# Reshaping a Nanobody Against Major Sperm Protein: What Does Each Side Chain Do?

The target is major sperm protein from Bursaphelenchus.

Target sequence: MPVTLEPHEERRGSIYALSNSSSYSNLAETFNLHTEILPNKPHEPTFKLGLEPIDGACFRIDQNHSEPAHIRIFLENNTDQRQTFKIKTTLTEKLRAKPPLGIIEPHSELSIRISYNAKEIPDGLHYIAIYHIKLTDQTDEELKDLREFWKKNPNFDGVRRIVLNFEIDFADE

Starting nanobody, numbered sequentially along the chain: QVQLQESGGGLVQPGGSLRLSCAASGTIIERNPMGWYRQAPGKERELVASIFTSGSLNYAESVEGRFTISRDNVKNTLYLQMNSLKPEDTAMYYCRDKYRDSWGQGTQVTVSS

Computed backbone of the complex, before any changes:
């Protein structure tokens, strides 16, 4: 089911910022200039982990080749407790995350690869949502099936939504 | 080629302060996600502090309120200000450019009376 948490009045004009960044090839090679975070709903707890979408959450689609476009996200657990996370998206059929859920040890980080399997720019506003739960007394047996754990524990400790961008990439030949 | 050079470590008494520096070349750290990590003898390397591309900061709970990560974009240098040092902070401290996945050689911090 698609989630339409769109800031309609605030999306206008952001496309032009992306086109301007293409004139700074050395800066574009180093990092992306813009990543948009959607605000949490009023009752949702703040995201307590570190989150870095390394590629600015922008899929560069190569229409001449079959391989998917990829982005990387670093997820950091700076807490003294283990954290479990799960990823959801508005593009369920076209996005795959590896891993889509997992556990991050205290003072550790995890790299998540997100793949976009289509070759057209999708209509509308799309994002990924990353949820986390602090783990305290849970045993390894309780955490053996994280999908079941998340079903039984719906009250998460934080969430963050990253807007996804899409560009057609004309690869050098 | 990216090079990260840490400095500013040393021996300090409990409750003391140190400022670590990480001079970078071959990369422009201004908008790169950067981090400080530490490894004590017999332990796994752990994340201490991060500065993200947005400028947002993230700290390990054990150092929050005592340590401050910052960077000087003119000098292309990352800093870690460490206050109220404890014996548990004794470790080799490493700078990392997370975008380039590059590490420095480390600088030793020893907190002992």
């Amino acid at each position: 089911m698609p989630v339409t948490l769109e800031p309609h009045e605030e999306r206008r004009g952001s496309i032009y910022a992306l086109s301007n960044s293409s004139s700074y090839s050395n800066l574009a090679e180093t990092f992306n200039l813009h990543t948009e975070i959607l605000p949490n709903k009023p009752h949702e707890p703040t995201f307590k982990l570190g989150l870095e979408p390394i590629d600015g959450a922008c899929f560069r689609i190569d229409q001449n080749h079959s391989e998917p476009a990829h982005i990387r996200i670093f997820l950091e657990n700076n807490t003294d407790q283990r954290q479990t996370f799960k990823i959801k998206t508005t593009l369920t059929e076209k996005l795959r995350a590896k891993p889509p859920l997992g556990i991050i040890e205290p003072h550790s980080e995890l790299s998540i690869r997100i793949s976009y399997n289509a070759k057209e720019i999708p209509d509308g506003l799309h994002y990924i949502a990353i949820y986390h739960i602090k783990l305290t007394d849970q045993t390894d047996e309780e955490l053996k099936d994280l999908r079941e754990f998340w079903k039984k524990n719906p009250n998460f400790d934080g969430v963050r939504r990253i807007v996804l961008n899409f560009e057609i990439d004309f690869a050098d030949e | 080629q990216v090079q990260l050079q840490e400095s500013g470590g040393g021996l300090v008494q409990p409750g003391g302060s140190l400022r670590l520096s990480c001079a970078a070349s071959g990369t422009i750290i201004e908008r790169n996600p950067m981090g400080w990590y530490r490894q004590a003898p017999g332990k796994e390397r752990e994340l201490v502090a991060s500065i993200f591309t947005s400028g947002s900061l993230n700290y390990a709970e054990s150092v929050e309120g005592r340590f401050t990560i910052s960077r000087d974009n003119v000098k292309n240098t990352l800093y870690l200000q460490m206050n109220s040092l404890k014996p548990e902070d004794t470790a080799m401290y490493y700078c990392r450019d997370k975008y380039r996945d590059s590490w420095g050689q480390g600088t030793q911090v020893t907190v002992s009376s």

The structures here are computed, and so are the outcomes, which rest on interface scores from predicted structures and not on any measurement of binding.

## 1. Phenylalanine 52 to tyrosine

The starting design is the first running best. Its Phe52, in CDR2, lies against the target's Gly50, Glu52 and Glu76. The change keeps the aromatic ring and adds a hydroxyl. Does a ring surrounded by acidic residues gain from a polar tip?

Prediction: the change is computed to be unfavorable, and the starting design remains the running best. The mutant's interface is not modelled with confidence, so no new contacts can be read. One possible reason is that the added hydroxyl finds no good partner where the plain ring sat.

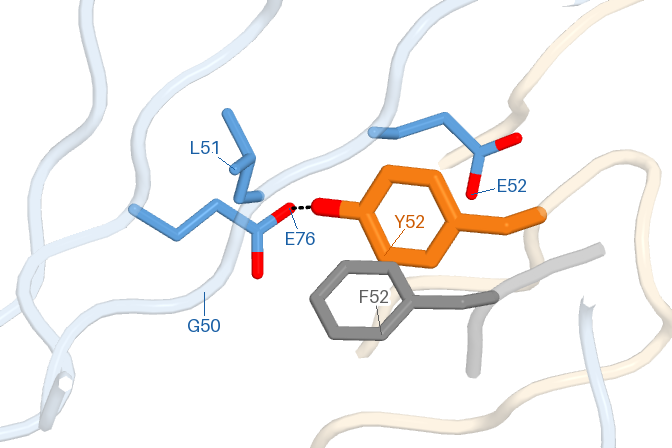
Phenylalanine 52 to tyrosine, with the old side chain in gray, the new one in orange and the target's Gly50, Leu51, Glu52 and Glu76 in blue. These views use one predicted model apiece and draw its polar contacts as dashes; the text counts only contacts that most of the models share.

## 2. Lysine 98 to alanine

Lys98 belongs to CDR3. In the running best it forms a salt bridge with the target's Glu76 and rests against the target's Phe74. Alanine cuts the side chain back to a single methyl group. How much does the interface depend on what is removed?

Prediction: this mutant scores below the running best, which is kept. Its binding pose is uncertain, so the loss cannot be traced contact by contact. Still, alanine has no charge to offer Glu76, and that is the likely problem.

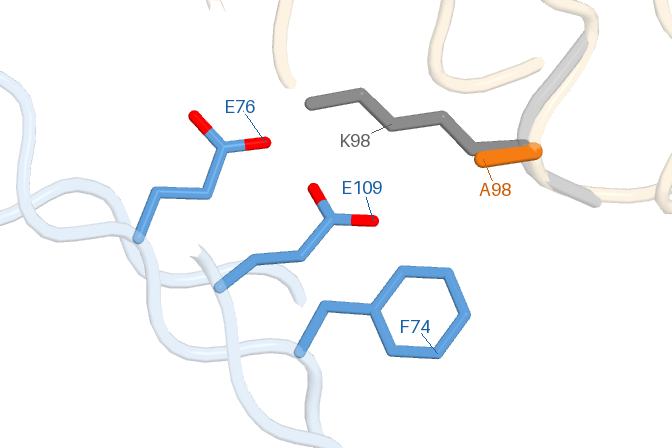
Lysine 98 to alanine, laid onto the earlier design's pose, with the target's Phe74, Glu76 and Glu109.

## 3. Arginine 31 to lysine, with tyrosine 99 to histidine

Two changes arrive together. Arg31, in CDR1, makes only slight contact with the target's Phe31. Tyr99, in CDR3, lies against the target's Glu29 and Ile54. The first change keeps a positive charge, while the second swaps a large aromatic ring for a smaller, more polar one. What should the pair do?

Prediction: the predicted effect is negative, and the running best does not change. No reliable new contacts emerge from the model. Losing tyrosine's larger ring beside Ile54 may contribute, but the changes were not separated, so neither can be blamed.

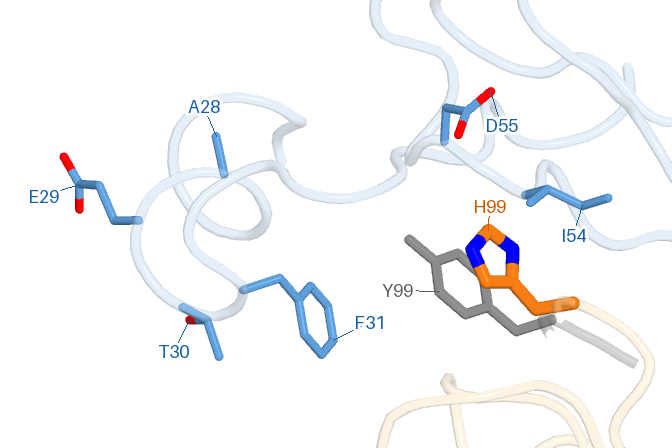
Tyrosine 99 to histidine, with the target's Ala28, Glu29, Thr30, Phe31, Ile54 and Asp55.

## 4. Lysine 98 to leucine

Return to Lys98, which still pairs with the target's Glu76 and touches its Phe74. Leucine is bulkier than alanine and greasy, so it could in principle suit Phe74. Can hydrophobic bulk stand in for charge?

Prediction: leucine 98 is computed to be unfavorable, and the running best stays in place. The model does not settle on a trustworthy interface here either. Leucine, like alanine, leaves Glu76 without its charged partner, which probably matters more than any appeal to Phe74.

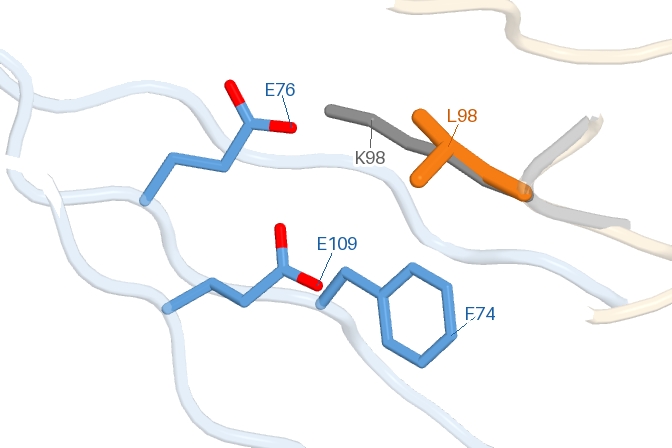
Lysine 98 to leucine, laid onto the earlier design's pose, with the target's Phe74, Glu76 and Glu109.

## 5. Asparagine 32 to tyrosine

Asn32 is a CDR1 residue with no steady contact to the target in the running best. Tyrosine is much larger and aromatic. Is an idle position a free opportunity to reach for more surface?

Prediction: apparently not with this residue, since the mutant scores below the running best and is not carried forward. The new side chain has no dependable modelled placement. The contacts do not explain the result, though tyrosine's extra size may disturb the loop.

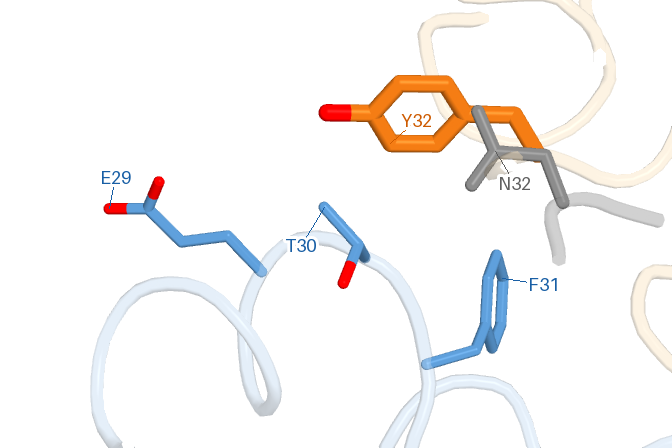
Asparagine 32 to tyrosine, with the target's Glu29, Thr30 and Phe31.

## 6. Lysine 98 to proline

At the same CDR3 lysine, with its salt bridge to the target's Glu76 and its contact with Phe74, the replacement is now proline. This residue is uncharged and also restricts the backbone. What happens when both properties change at once?

Prediction: the predicted effect is negative, so lysine 98 remains in the running best. Once more the complex is not modelled with enough confidence to list new contacts. The missing positive charge is enough to suggest a reason, and proline's rigidity may add to it.

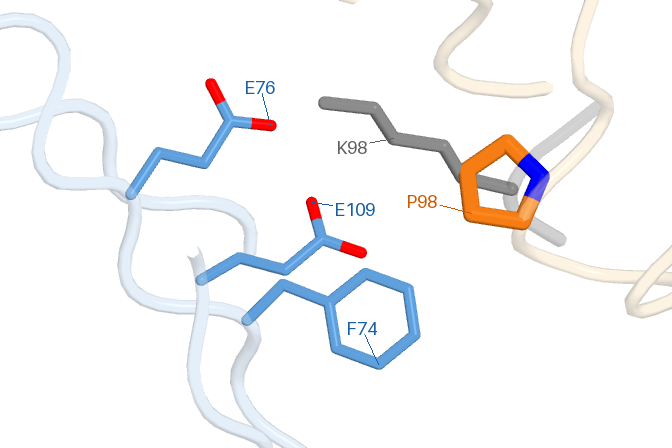
Lysine 98 to proline, laid onto the earlier design's pose, with the target's Phe74, Glu76 and Glu109.

## 7. Lysine 98 to histidine, with arginine 100 to asparagine

Histidine is polar and can sometimes carry a positive charge, so it is a closer relative of lysine. It replaces the Lys98 that bridges to the target's Glu76 and touches Phe74. Alongside it, Arg100, a CDR3 residue with no steady target contact, becomes asparagine. Is a partial resemblance to lysine sufficient?

Prediction: this double mutant scores below the running best, which carries on unchanged. Its interface, too, is left unresolved. Histidine is mostly neutral near physiological pH, so weaker pairing with Glu76 is a plausible cause, but the change at position 100 also removes a charge and its share is unknown.

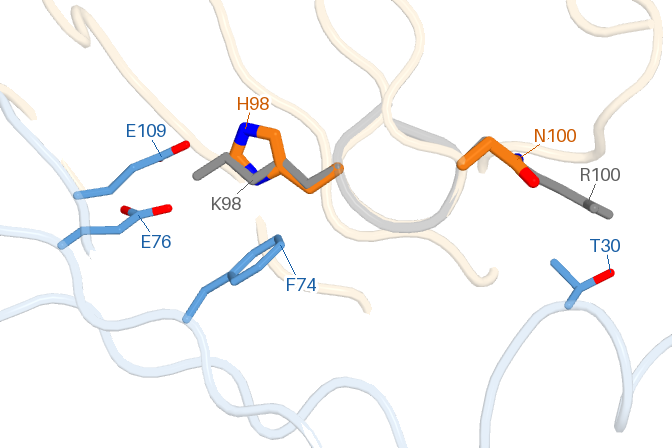
Lysine 98 to histidine with arginine 100 to asparagine, laid onto the earlier design's pose, with the target's Thr30, Phe74, Glu76 and Glu109.

## 8. Arginine 31 to valine

Arg31, in CDR1, has only a slight contact with the target's Phe31. Valine is shorter, uncharged and hydrophobic. If the arginine does so little at the interface, can it be given up?

Prediction: the change is computed to be unfavorable, and arginine 31 is retained. The mutant's pose is not dependable, and the slight original contact does not explain the loss. Giving up a positive charge could matter, but that is only a guess.

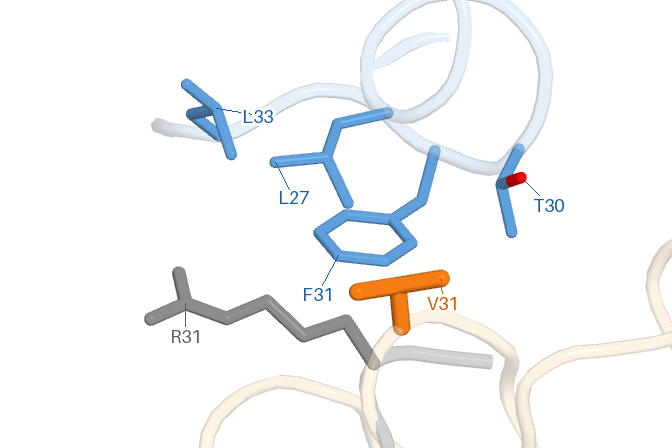
Arginine 31 to valine, laid onto the earlier design's pose, with the target's Leu27, Thr30, Phe31 and Leu33.

## 9. Serine 50 to tyrosine

Ser50, in CDR2, hydrogen-bonds to the target's Glu76. Tyrosine also has a hydroxyl, but mounts it on a large ring. Is the hydroxyl all that counts?

Prediction: the mutant falls below the running best, and serine 50 stays. No confident arrangement shows where the tyrosine goes. Size is the likely difficulty, since a small residue in contact with the target is replaced by a far larger one.

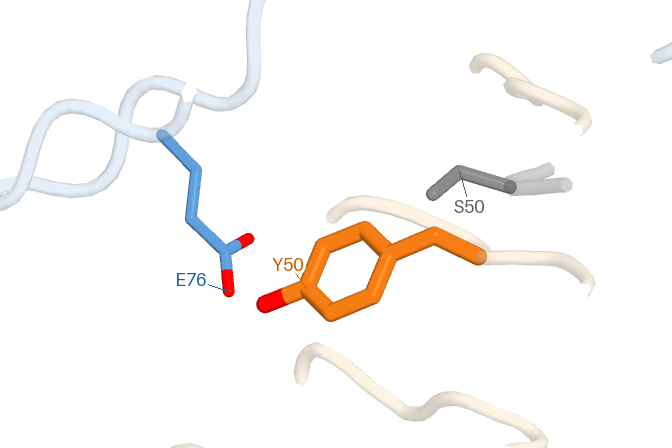
Serine 50 to tyrosine, with the target's Glu76.

## 10. Threonine 53 to valine, with arginine 100 to tyrosine

Thr53, in CDR2, hydrogen-bonds to the target's Glu52 through both its side chain and its backbone. Valine has a similar shape but no hydroxyl. In the same mutant Arg100, still without a steady target contact, becomes tyrosine. Does shape suffice at position 53?

Prediction: a negative effect is predicted for the pair, and the running best is kept. The contacts of the new residues cannot be read reliably. Valine's side chain cannot hydrogen-bond to Glu52, which may account for some of the loss, but the accompanying change keeps the cause open.

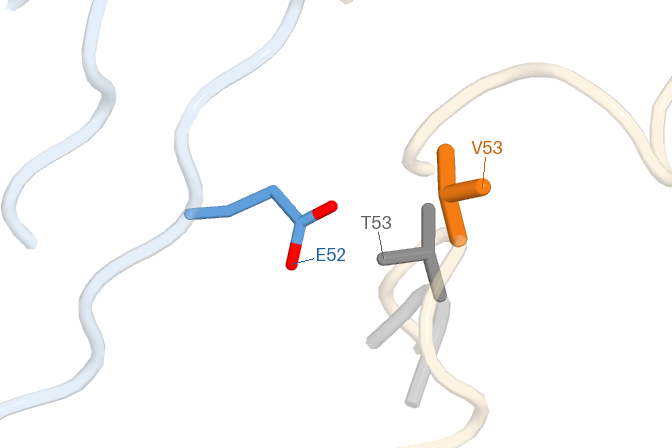
Threonine 53 to valine, with the target's Glu52.

## 11. Proline 33 to tyrosine

Pro33, in CDR1, sits against the target's Glu52 and Ile54. Tyrosine brings a larger aromatic surface and a hydroxyl to a position that had neither. Will this part of the target accept them?

Prediction: this mutant scores far above the running best and replaces it. Tyr33 now lies against the target's Glu52, Phe74 and Glu76, and hydrogen-bonds to Glu76. Nearby, Phe52 gains contact with Leu51 and Ile54, and Lys98 with Glu109, while Lys98 loses its contact with Phe74 and Tyr99 its contact with Ile54. The likely reason is that tyrosine offers an aromatic face to Phe74 and a polar group to Glu76.

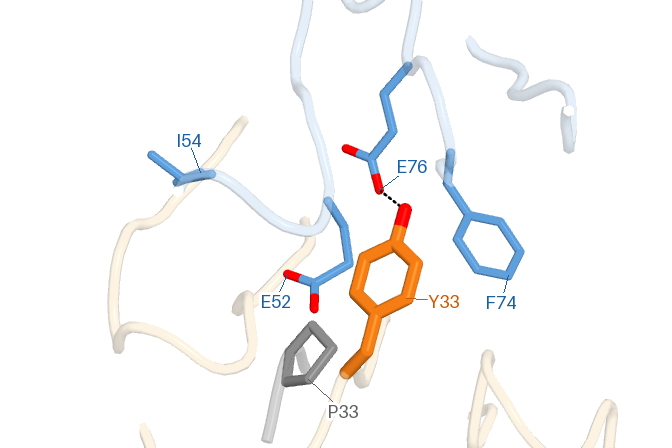
Proline 33 to tyrosine, with the target's Glu52, Ile54, Phe74 and Glu76.

## 12. Threonine 53 to serine, with asparagine 58 to serine

The running best now carries Tyr33. Its Thr53 touches the target's Glu52 and hydrogen-bonds to it through side chain and backbone. Asn58, also in CDR2, hydrogen-bonds to the target's Glu76 and Asn78 and lies against Asn78. Both become serine, which is smaller but keeps a hydroxyl. Does trimming cost contact or ease the fit?

Prediction: the pair is computed to be favorable, by a plain margin, and becomes the running best. Ser53 keeps its hydrogen bonds to Glu52 and adds one to the target's Asn32. Ser58 keeps its hydrogen bonds to Glu76 and Asn78 without the closer packing on Asn78. The pose shifts: Leu47 gains contact with Asn78 and Tyr99 regains Ile54, while some contacts of Tyr33, Tyr37 and Phe52 are lost. Small hydroxyl side chains seem to suit this region, though the separate contributions are unknown.

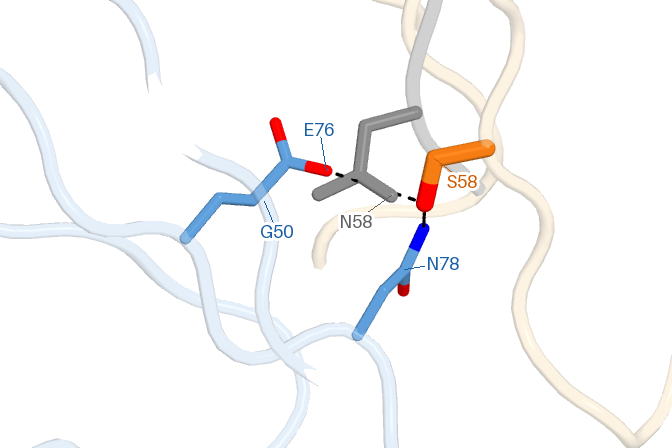
Asparagine 58 to serine, with the target's Gly50, Glu76 and Asn78.

## 13. Tyrosine 33 to aspartate

In the running best, Tyr33 rests against the target's Glu52 and Phe74 and hydrogen-bonds to Glu76. Aspartate is small, polar and negatively charged. Is polarity what this position needs?

Prediction: aspartate 33 scores far below the running best, so tyrosine stays. The model yields no dependable interface for it. A negative charge placed near Glu52 and Glu76 would probably be repelled, and the aromatic surface is gone as well.

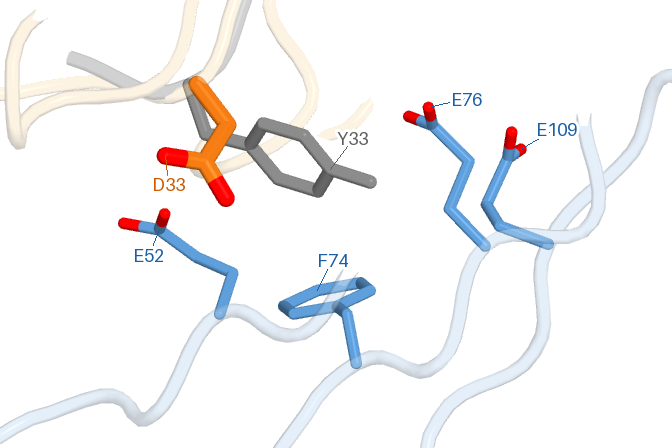
Tyrosine 33 to aspartate, laid onto the earlier design's pose, with the target's Glu52, Phe74, Glu76 and Glu109.

## 14. Serine 54 to valine

Ser54, in CDR2, just grazes the target's Ala28. Valine is a little larger and hydrophobic. Could it make more of that neighbor?

Prediction: the effect is computed to be neutral, with the mutant level with the running best, which is not replaced. Val54 has no steady contact with the target. Since the serine contributed so little contact, there was probably little to lose.

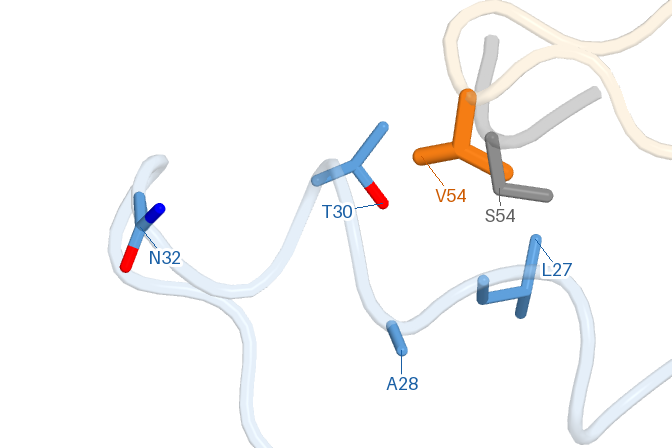
Serine 54 to valine, with the target's Leu27, Ala28, Thr30 and Asn32.

## 15. Serine 53 to lysine

Ser53 hydrogen-bonds to the target's Asn32 and Glu52 through its side chain, and to Glu52 through its backbone. Lysine is long and positively charged, and Glu52 is negative. Does opposite charge improve on a small hydroxyl?

Prediction: lysine 53 is computed to be unfavorable, and serine is kept. The backbone hydrogen bond to Glu52 survives and the lysine lies against that residue, but the side-chain hydrogen bonds disappear and no salt bridge forms in the model. Elsewhere, Tyr37 gains contact with Glu109, while Lys98 loses contact with Glu109 and Tyr99 with Phe74. The longer side chain probably fits less well than the compact serine.

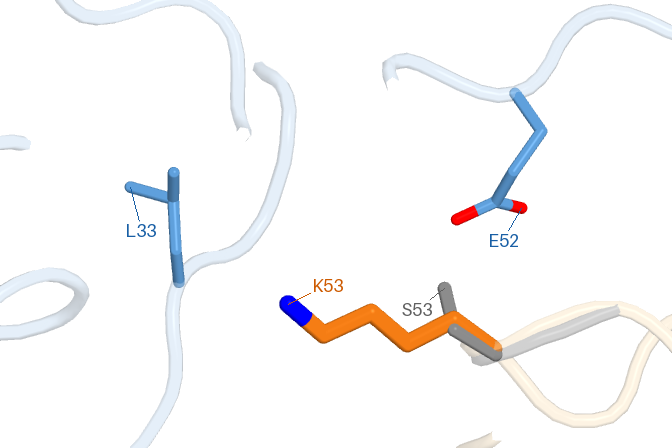
Serine 53 to lysine, with the old binder laid onto the new pose and the target's Leu33 and Glu52.

## 16. Serine 53 to lysine, with serine 54 to glutamine

The same lysine replaces Ser53 and its hydrogen bonds to the target's Asn32 and Glu52. Beside it, Ser54, which only grazes Ala28, becomes the longer, polar glutamine. Can a neighboring change rescue the lysine?

Prediction: the pair scores far below the running best, which stands. Lys53 now has only a slight contact with Glu52, and Gln54 has no steady one. As the pose shifts, Tyr33 gains contact with Glu76 and Glu61 with Thr79. In exchange, Ser58 loses its hydrogen bond to Glu76, Lys98 its contact with Glu109, and Tyr99 its backbone hydrogen bond to Arg72. Two longer side chains side by side may crowd the loop, but glutamine's own effect was not isolated.

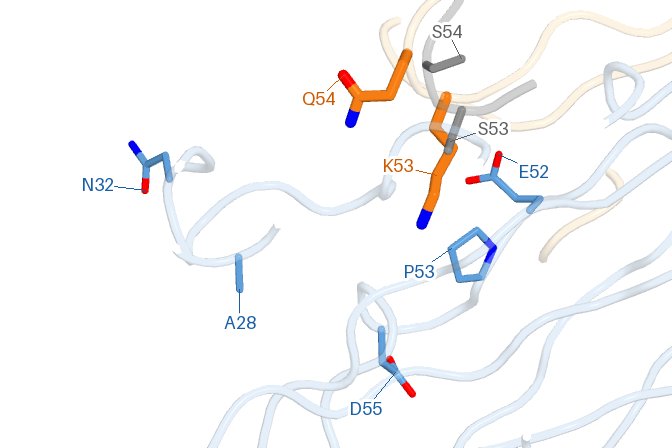
Serine 53 to lysine with serine 54 to glutamine, with the target's Ala28, Asn32, Glu52, Pro53 and Asp55.

## The overall best

The overall best design carries proline 33 to tyrosine, threonine 53 to serine and asparagine 58 to serine. It is computed to be far more favorable than the starting nanobody, and its interface is modelled with confidence.

Final nanobody: QVQLQESGGGLVQPGGSLRLSCAASGTIIERNYMGWYRQAPGKERELVASIFSSGSLSYAESVEGRFTISRDNVKNTLYLQMNSLKPEDTAMYYCRDKYRDSWGQGTQVTVSS

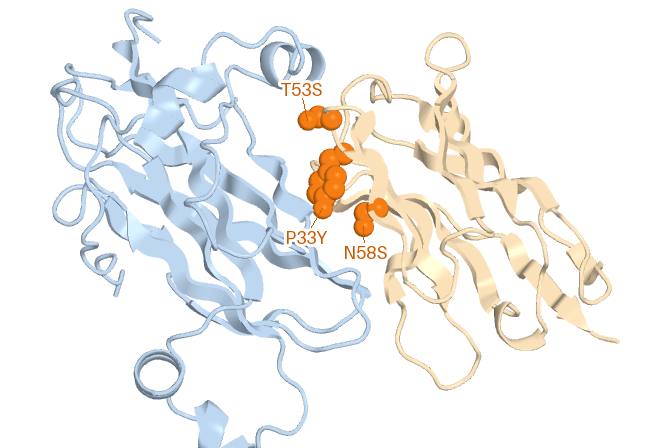
The whole final complex, with the target in pale blue, the binder in pale orange and the side chains that differ from the start as orange spheres.

## What this target wants from a binder

The predictions favor a binder that answers an acidic surface, where the target's Glu52, Glu76 and Glu109 recur as partners. Position 33 favors tyrosine, which combines an aromatic face with a hydrogen bond to Glu76; proline does less there, and a negative charge is strongly disfavored. Position 98 favors lysine, which in the final model forms salt bridges with Glu76 and Glu109. Alanine, leucine and proline all fared worse, as did histidine in a paired change. Arg96 also forms a salt bridge with Glu109, though it was never varied.

In CDR2, the predictions favor the plain ring of phenylalanine at 52 and small hydroxyl side chains at 50 and 53. Tyrosine at 50 and lysine at 53 are best avoided. Serine at 58 looks suitable, but it was tested only together with serine at 53. Position 54 tolerates valine, so it appears to matter little, although glutamine there is untested on its own.

Tyr99 touches Glu52, Ile54 and Phe74 in the final model, which argues for keeping a large aromatic residue, but its only replacement came with a second change. The framework residues Tyr37, Glu46 and Leu47 contact the target around Glu76, His107 and Glu109 and were not varied, so keeping them is the cautious choice. Positions 31 and 32 carry a warning: changes there were unfavorable although the original residues had little or no steady contact, so a quiet position is not necessarily a free one.